Editing a minibinder against an IS200/IS605 family transposase

The target is an IS200/IS605 family transposase from Bacteroidota, possibly a single domain of it.

Target sequence: MPQSLAKVYLHITFSTKNRENRIDSAIEHRLYDYLGGICKGLECFPVQIGGYQNHVHLLCTLSRKTTLAELLEALKKNSSKWIKSIDTKYENFYWQRGYGVFSVNPSEVDVVKQYIINQHEHHRVRTFEEEYRAFLKKYKVDFDERYLWD

Starting binder sequence: GRFIDLVFLNDDGSELAIATFYVSDDSDEPILASIFLFEDWTPEDIESGKYFKKVEKVKKEGKEIVKKLLNQ

Predicted starting complex, target first:
Amino acid sequence: MPQSLAKVYLHITFSTKNRENRIDSAIEHRLYDYLGGICKGLECFPVQIGGYQNHVHLLCTLSRKTTLAELLEALKKNSSKWIKSIDTKYENFYWQRGYGVFSVNPSEVDVVKQYIINQHEHHRVRTFEEEYRAFLKKYKVDFDERYLWD
Amino acid sequence: GRFIDLVFLNDDGSELAIATFYVSDDSDEPILASIFLFEDWTPEDIESGKYFKKVEKVKKEGKEIVKKLLNQ
């Protein structure tokens, strides 16, 4: 078989519908293991999986045999079915349709890995001082004018 | 270092994206650690590159915002 000459690292994240806290301590590590199994089955080898309450983060490689769209569908569809099968209290579990995916520069993989490892701590200390809100269009105009004139 | 979360909003005030940047003590260049786009993106949006154009825009603008915040 030909040797692959490319390695693509992806950070994938998705959230529960309306960001409701549906991932409790009883299932969270089982969910991470389940998602890892899906990744391995598609030859998209997991580097790190984590999350907190209403979202998950996966850092994995992308198989040359699997499209990103196929990976995302498998992760969300199969994990949602699995969660609902565990207990009726999860019968209303849904993933939000939105997601985050970006390719991670190999030199930055450790930064992303640590971010994923520290999800519980990050969201414990995600305070009012570390969350900034901006209108993409409006902020760009206001920020550029102030920056340029300062 | 530390992680800074940015919430990007649409003109109507709804959330467009959340992006998280790592800022080390030793570098001026923020590193994208996480991004989430709230729109209902289709597989076609990913395959066409439309999705990744939005990612690159948020990443670029997010880095500029973080740099400006750190200089205040």

None of these binders has been made or tested, and all structures and outcomes are computed predictions.

The first design puts arginine in place of Ile31 and tryptophan in place of Lys68 in the starting binder. The predicted hold on the target is far looser. Ile31, on the binder's third strand, rests against target Glu108 and Val111, while Lys68, on its second helix, hydrogen bonds to the backbone of target Phe143. The variant has no reliable bound structure, and either edit could be responsible. The starting binder remains the running best.

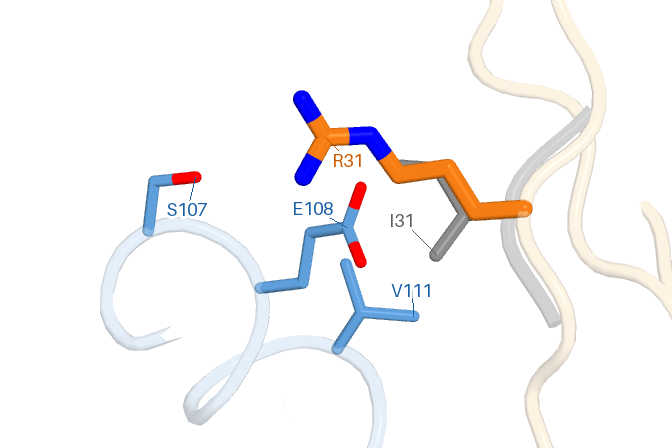
Arginine (orange) in place of Ile31 (gray), overlaid on the earlier pose beside target Ser107, Glu108 and Val111 (blue). Here and below, any dashes link polar atoms that lie close in one sampled model; the discussion ignores those that don't recur across predictions.

With tyrosine installed in place of Asp5, the design is predicted to be a far inferior binder. Asp5 lies on the first strand and pairs its backbone with target Glu130 and Tyr132. No convincing complex emerges, perhaps because a large ring fits poorly beside these paired strands. The edit is dropped.

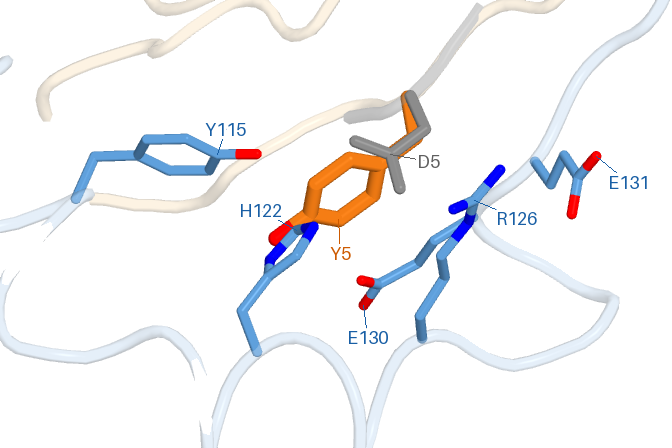
Tyrosine in place of Asp5, superimposed on the earlier pose near target His122, Arg126, Glu130 and Glu131.

Should arginine in place of Glu15 and aspartate in place of Phe38 be adopted, the target is expected to be held much more weakly. Both sit in binder loops: Glu15 forms salt bridges with target Arg19 and Arg133, and Phe38 leans on that same Arg19. Charge repulsion or the missing ring could explain why the variant finds no dependable placement. Neither edit is kept.

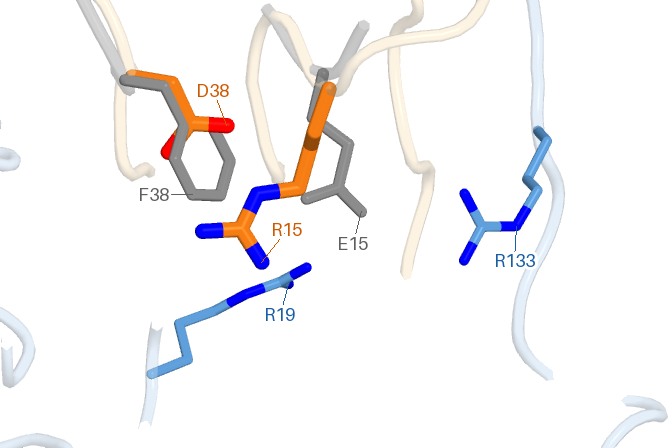
Arginine in place of Glu15 and aspartate in place of Phe38, overlaid near target Arg19 and Arg133.

When proline goes in place of Ile35, modelled contact with the target weakens greatly. Ile35 packs from the third strand against target Phe102. Proline lacks an amide hydrogen and restricts the backbone, so it may distort this strand, although the resulting complex is too uncertain to show it. Isoleucine stays.

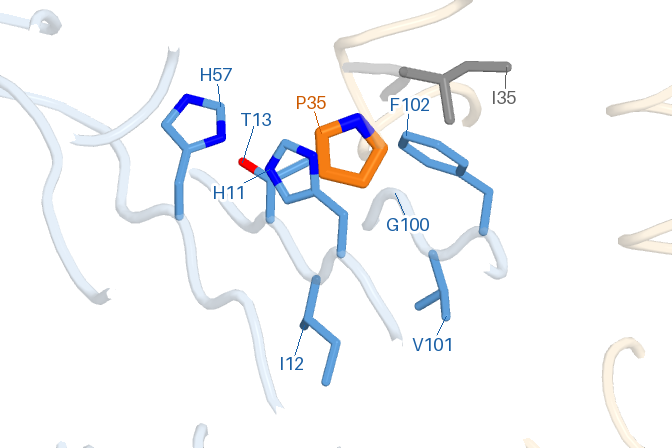
Proline in place of Ile35, set on the earlier pose near target His11, Thr13 and Phe102.

The next edit is tyrosine in place of Glu39, and the computed hold is much looser. This loop glutamate only grazes target Gly98, and the variant cannot be placed reliably. The contacts do not explain so large a loss, and the running best stands.

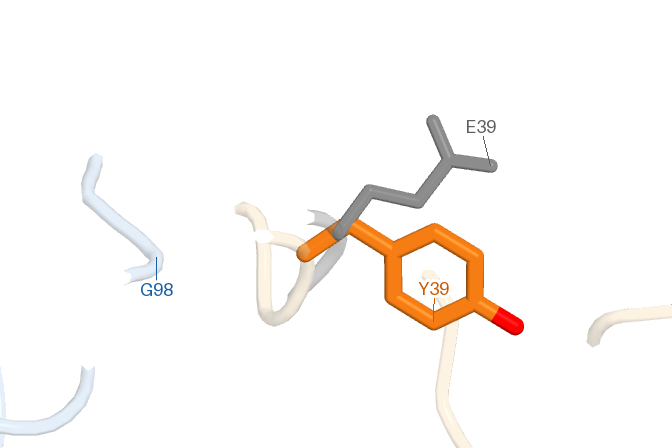
Tyrosine in place of Glu39, overlaid on the earlier pose beside target Gly98.

With isoleucine in place of Phe3 and glutamine in place of Asp5, a far poorer binder is predicted. In the running best, Phe3 lies against target Tyr115, and the Asp5 backbone pairs with target Glu130 and Tyr132. Losing an aromatic contact may matter, but the new pose is doubtful and the two effects cannot be separated. Both edits are discarded.

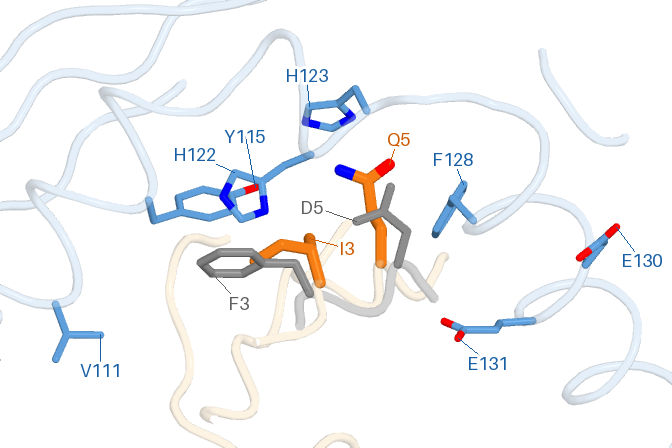
Isoleucine in place of Phe3 and glutamine in place of Asp5, with target Tyr115, His122, Phe128 and Glu130.

If the binder takes aspartate in place of Ser34 and leucine in place of Glu61, its predicted grip is far weaker. Ser34, on the third strand, meets target Tyr115, and Glu61, on the second helix, meets target Leu136. Burying a charge beside the tyrosine could be costly, but no trustworthy structure supports blaming either edit alone. Neither carries forward.

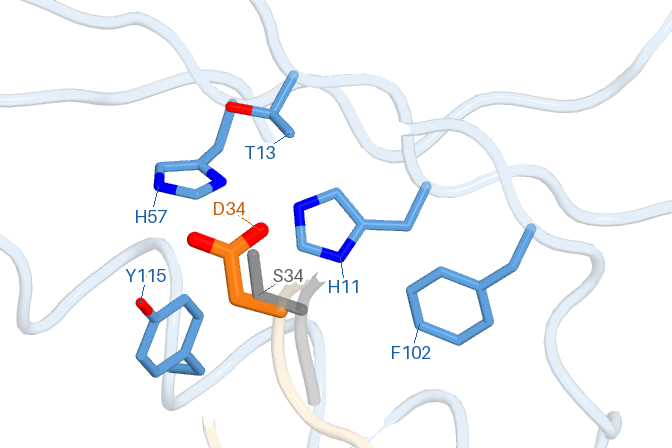
Aspartate in place of Ser34, superimposed near target His11, His57, Phe102 and Tyr115.

When asparagine is put in place of Asp40, contact is predicted to weaken sharply. Asp40 sits in a loop against target Arg97, and the variant has no settled pose. Asparagine keeps roughly the same shape without the negative charge, which suggests that attraction to the arginine matters. Aspartate is retained.

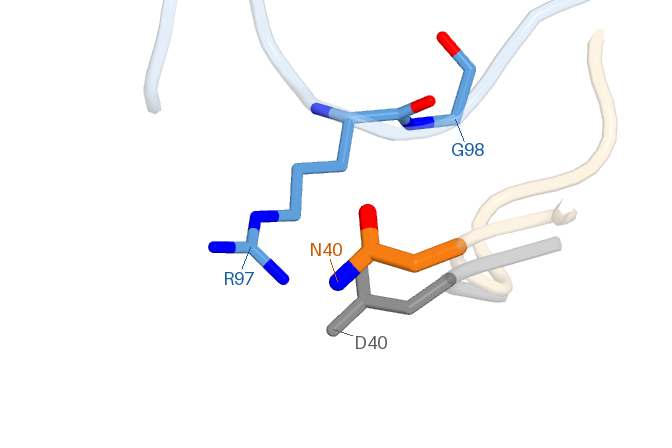
Asparagine in place of Asp40, laid over the earlier pose with target Arg97 and Gly98.

Now consider isoleucine in place of Lys68. The modelled hold is far looser, with no dependable bound arrangement. Isoleucine cannot supply the lysine's hydrogen bond to the backbone of target Phe143. This result and the earlier tryptophan design are consistent with a preference for a flexible, polar side chain, and lysine stays.

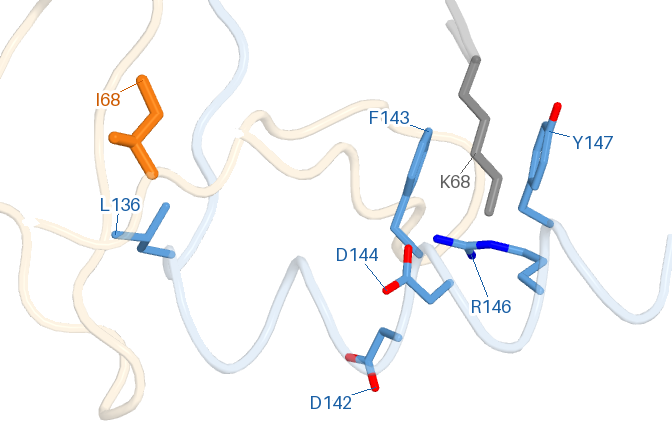
Isoleucine in place of Lys68, overlaid near target Asp142, Phe143 and Asp144.

With methionine in place of Asp11 and phenylalanine in place of Ala33, the binder is expected to be greatly inferior. Loop residue Asp11 only brushes target Phe135. Ala33, on the third strand, touches target Tyr115 and hydrogen bonds through its backbone to target His11. A rigid ring may crowd this site, though the pose is uncertain and methionine may also contribute. The running best is unchanged.

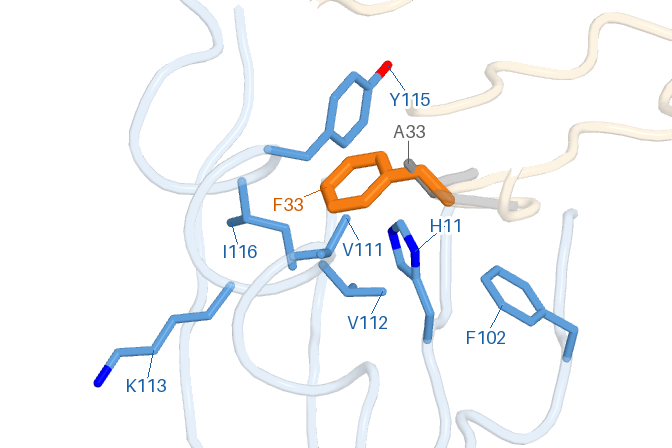
Phenylalanine in place of Ala33, set on the earlier pose among target Phe102, Val111, Val112 and Tyr115.

Should asparagine be adopted in place of Asp5, the target is predicted to be held more tightly. The backbone pairing with target Glu130 and Tyr132 survives, and Asn5 adds a hydrogen bond to target Glu129 and packing against target Glu131. Elsewhere, binder Arg2 gains a salt bridge to target Glu130, while binder Pro43 leaves target Ala69. Removing a negative charge beside these glutamates plausibly helps. Yet tyrosine and glutamine are also neutral and their designs fare badly, so keeping the side chain short may matter too. This design becomes the running best.

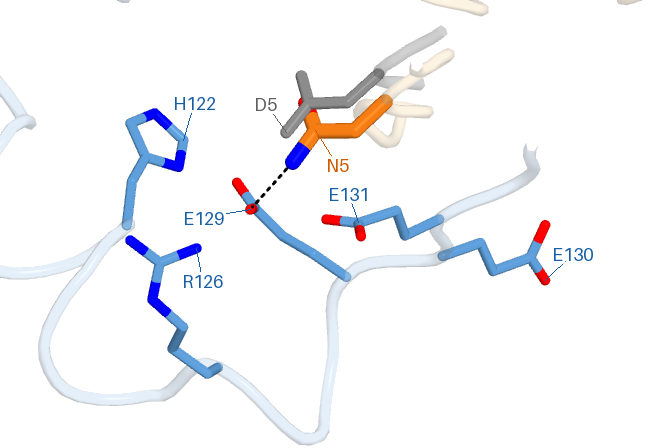
Asparagine in place of Asp5, with target Glu129, Glu130 and Glu131.

When leucine goes in place of both Ile18 and Ala33, computed contact strengthens. Position 18, on the second strand, hardly reaches target Arg19 with either side chain. Leu33 retains the backbone hydrogen bond to target His11 and the contact with target Tyr115, and extends to target Val111 and Val112. Binder Phe36 also picks up target Gln96. Leucine may fill this hydrophobic space more comfortably than phenylalanine would, although the paired edits prevent assigning credit. Both join Asn5 in the running best.

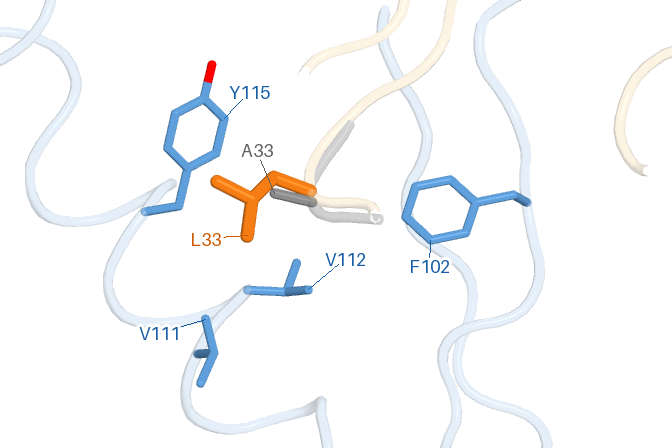
Leucine in place of Ala33, among target Phe102, Val111, Val112 and Tyr115.

Another design has alanine in place of Leu33 and tyrosine in place of Trp41. Its predicted hold is far looser. Ala33 keeps target His11 and Tyr115 but gives up both valines. Loop position 41 trades packing against target Tyr99 for a backbone hydrogen bond to it, and binder Leu16 loses target Leu136. Reduced hydrophobic packing is a likely cause, with each edit's share unknown. Leu33 and Trp41 stay.

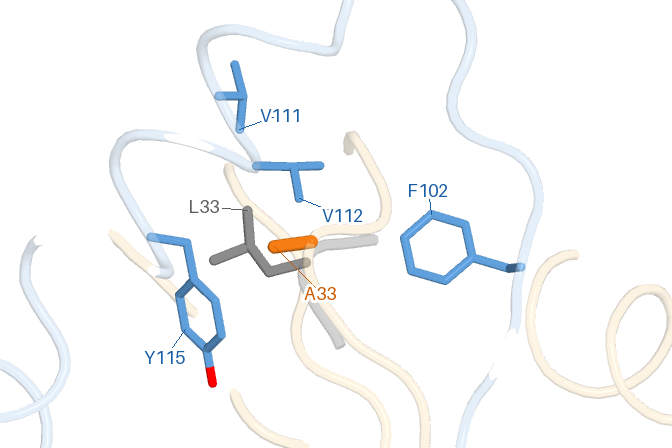
Alanine in place of Leu33, with target Phe102, Val111, Val112 and Tyr115.

With valine installed in place of Leu69, a superior binder is predicted. Both side chains pack from the second helix against target Tyr132, and binder Pro43 now meets target Glu73. The smaller side chain may sit more easily against the ring, but the contacts give no clear explanation. Val69 enters the running best.

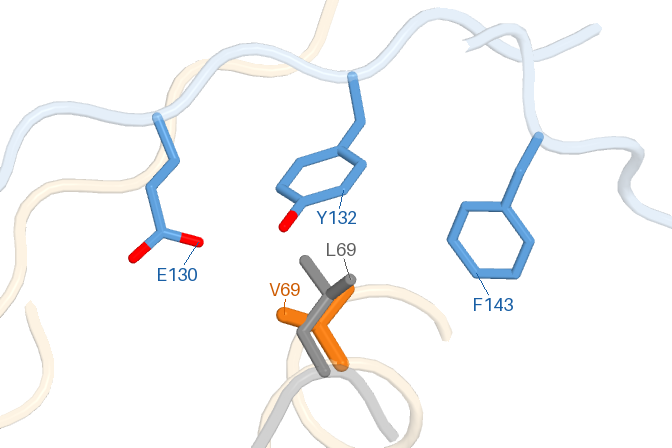
Valine in place of Leu69, near target Glu130, Tyr132 and Phe143.

Should leucine in place of Phe8 and arginine in place of Glu39 be adopted, the expected grip is much weaker. Phe8, on the first strand, packs against target Ala134 and Leu136, which leucine scarcely reaches. Arg39, like glutamate, only skims target Arg97 and Gly98, and adds glancing contacts with target Trp149 and Asp150. Binder Tyr22 gains target Val111, but binder Leu6 loses target Tyr132, and binder Lys57 and Val58 lose target Leu136. The ring may support this whole patch, though the arginine could also do harm. Both edits are dropped.

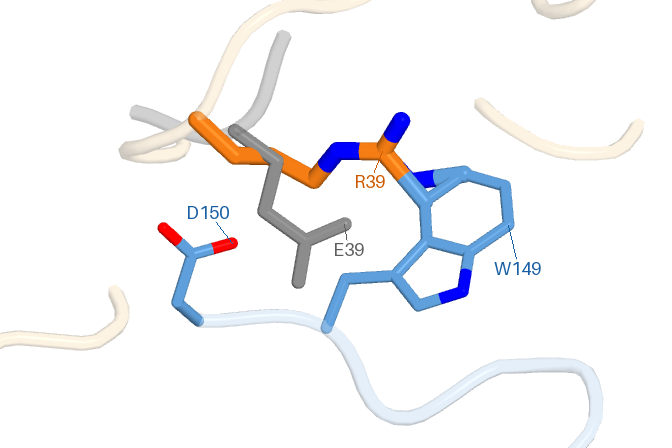
Arginine in place of Glu39, with target Trp149 and Asp150.

When tryptophan is put in place of Glu39, modelled contact weakens severely, and no credible complex remains. Glutamate's faint contacts with target Arg97 and Gly98 do not account for this. Tyrosine, arginine and tryptophan all add bulk and remove a negative charge, so either property may matter. Glutamate stays.

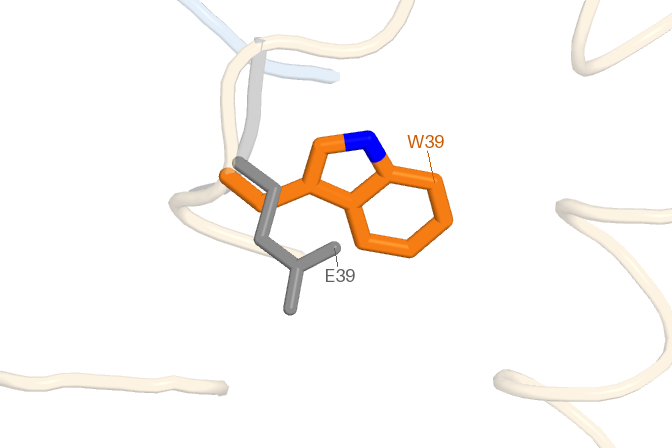
Tryptophan in place of Glu39, overlaid on the earlier pose with no target residue near enough to draw.

Take leucine in place of Glu61, this time alone. The predicted hold is looser. Either side chain packs against target Leu136, and binder Leu9 gains a backbone hydrogen bond to that residue. Binder Phe38 shifts from target Gln96 to target Arg19, binder Phe36 also loses that glutamine, and binder Pro43 loses target Glu73. These losses may outweigh the gains, or glutamate may better suit nearby target Lys137. The edit is not kept.

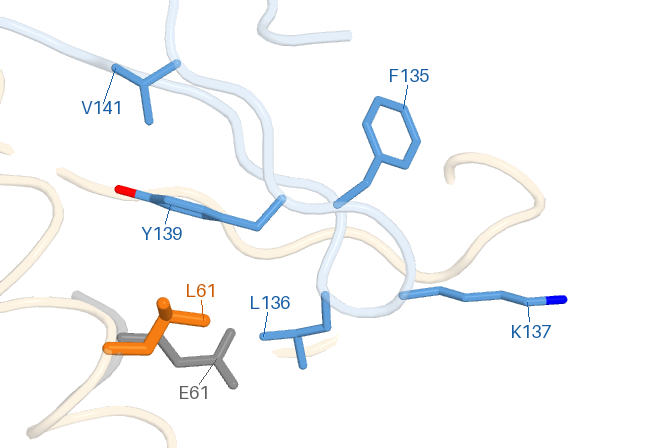
Leucine in place of Glu61, beside target Leu136, Lys137 and Val141.

With leucine in place of Ile46, the binder is predicted to be about equivalent. This position on the first helix keeps target Leu68 and Tyr99 and exchanges target Leu72 for Ala69. Binder Pro43 moves from target Glu73 to Ala69, while binder Glu47 loses its hydrogen bond and packing with that alanine. Binder Ile35 and Lys57 gain target Gly100 and Lys137, respectively. The changes appear to cancel, and the running best keeps Ile46.

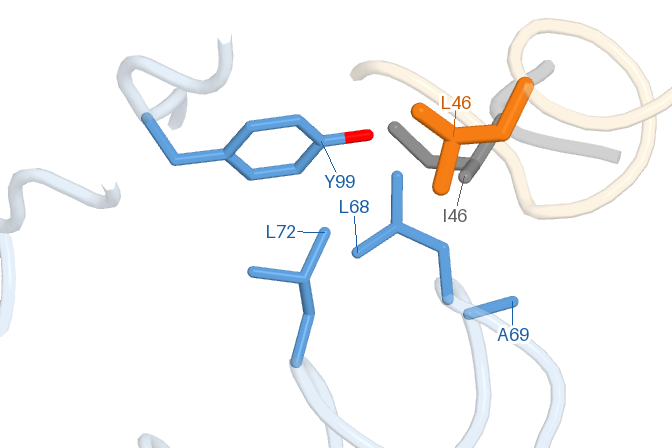
Leucine in place of Ile46, among target Leu68, Ala69, Leu72 and Tyr99.

The best design overall carries asparagine in place of Asp5, leucine in place of both Ile18 and Ala33, and valine in place of Leu69. It is predicted to bind far better than the starting binder, with a confidently modelled interface.

Final binder sequence: GRFINLVFLNDDGSELALATFYVSDDSDEPILLSIFLFEDWTPEDIESGKYFKKVEKVKKEGKEIVKKVLNQ

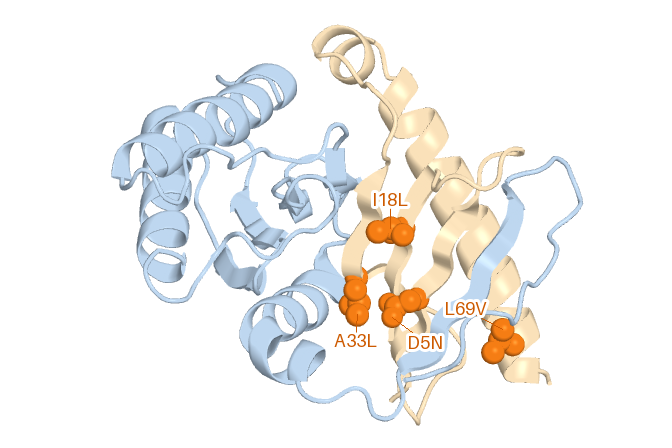
The whole final complex, with the target pale blue, the binder pale orange and side chains that differ from the start as orange spheres.

Against this target, the predictions favor backbone pairing supported by hydrophobic packing. Binder positions 3, 5, 7 and 9 pair with the target stretch from Phe128 to Ala134, and the short, neutral, polar Asn5 suits its acidic middle. Binder Phe8 covers target Ala134 and Leu136, and the compact Val69 suits target Tyr132. On the third strand, the favored design has a medium hydrophobic side chain, Leu33, against target Val111, Val112 and Tyr115, with binder Ile35 against target Phe102. Binder Leu37 pairs with the backbone of target Tyr99, around which binder Phe36, Trp41, Tyr51 and either isoleucine or leucine at position 46 gather.

The predictions also favor keeping binder Glu15 and Asp40 acidic opposite target Arg19 and Arg97, and retaining binder Glu39, Glu61 and Lys68, whose contacts understate their apparent value. They disfavor tyrosine at binder position 5, proline at 35, large aromatics at 39, leucine at 61 and isoleucine at 68. With less certainty, because these edits come in pairs, they also argue against new charges at 31 or 34, phenylalanine at 33, and smaller side chains at 3, 8 or 41.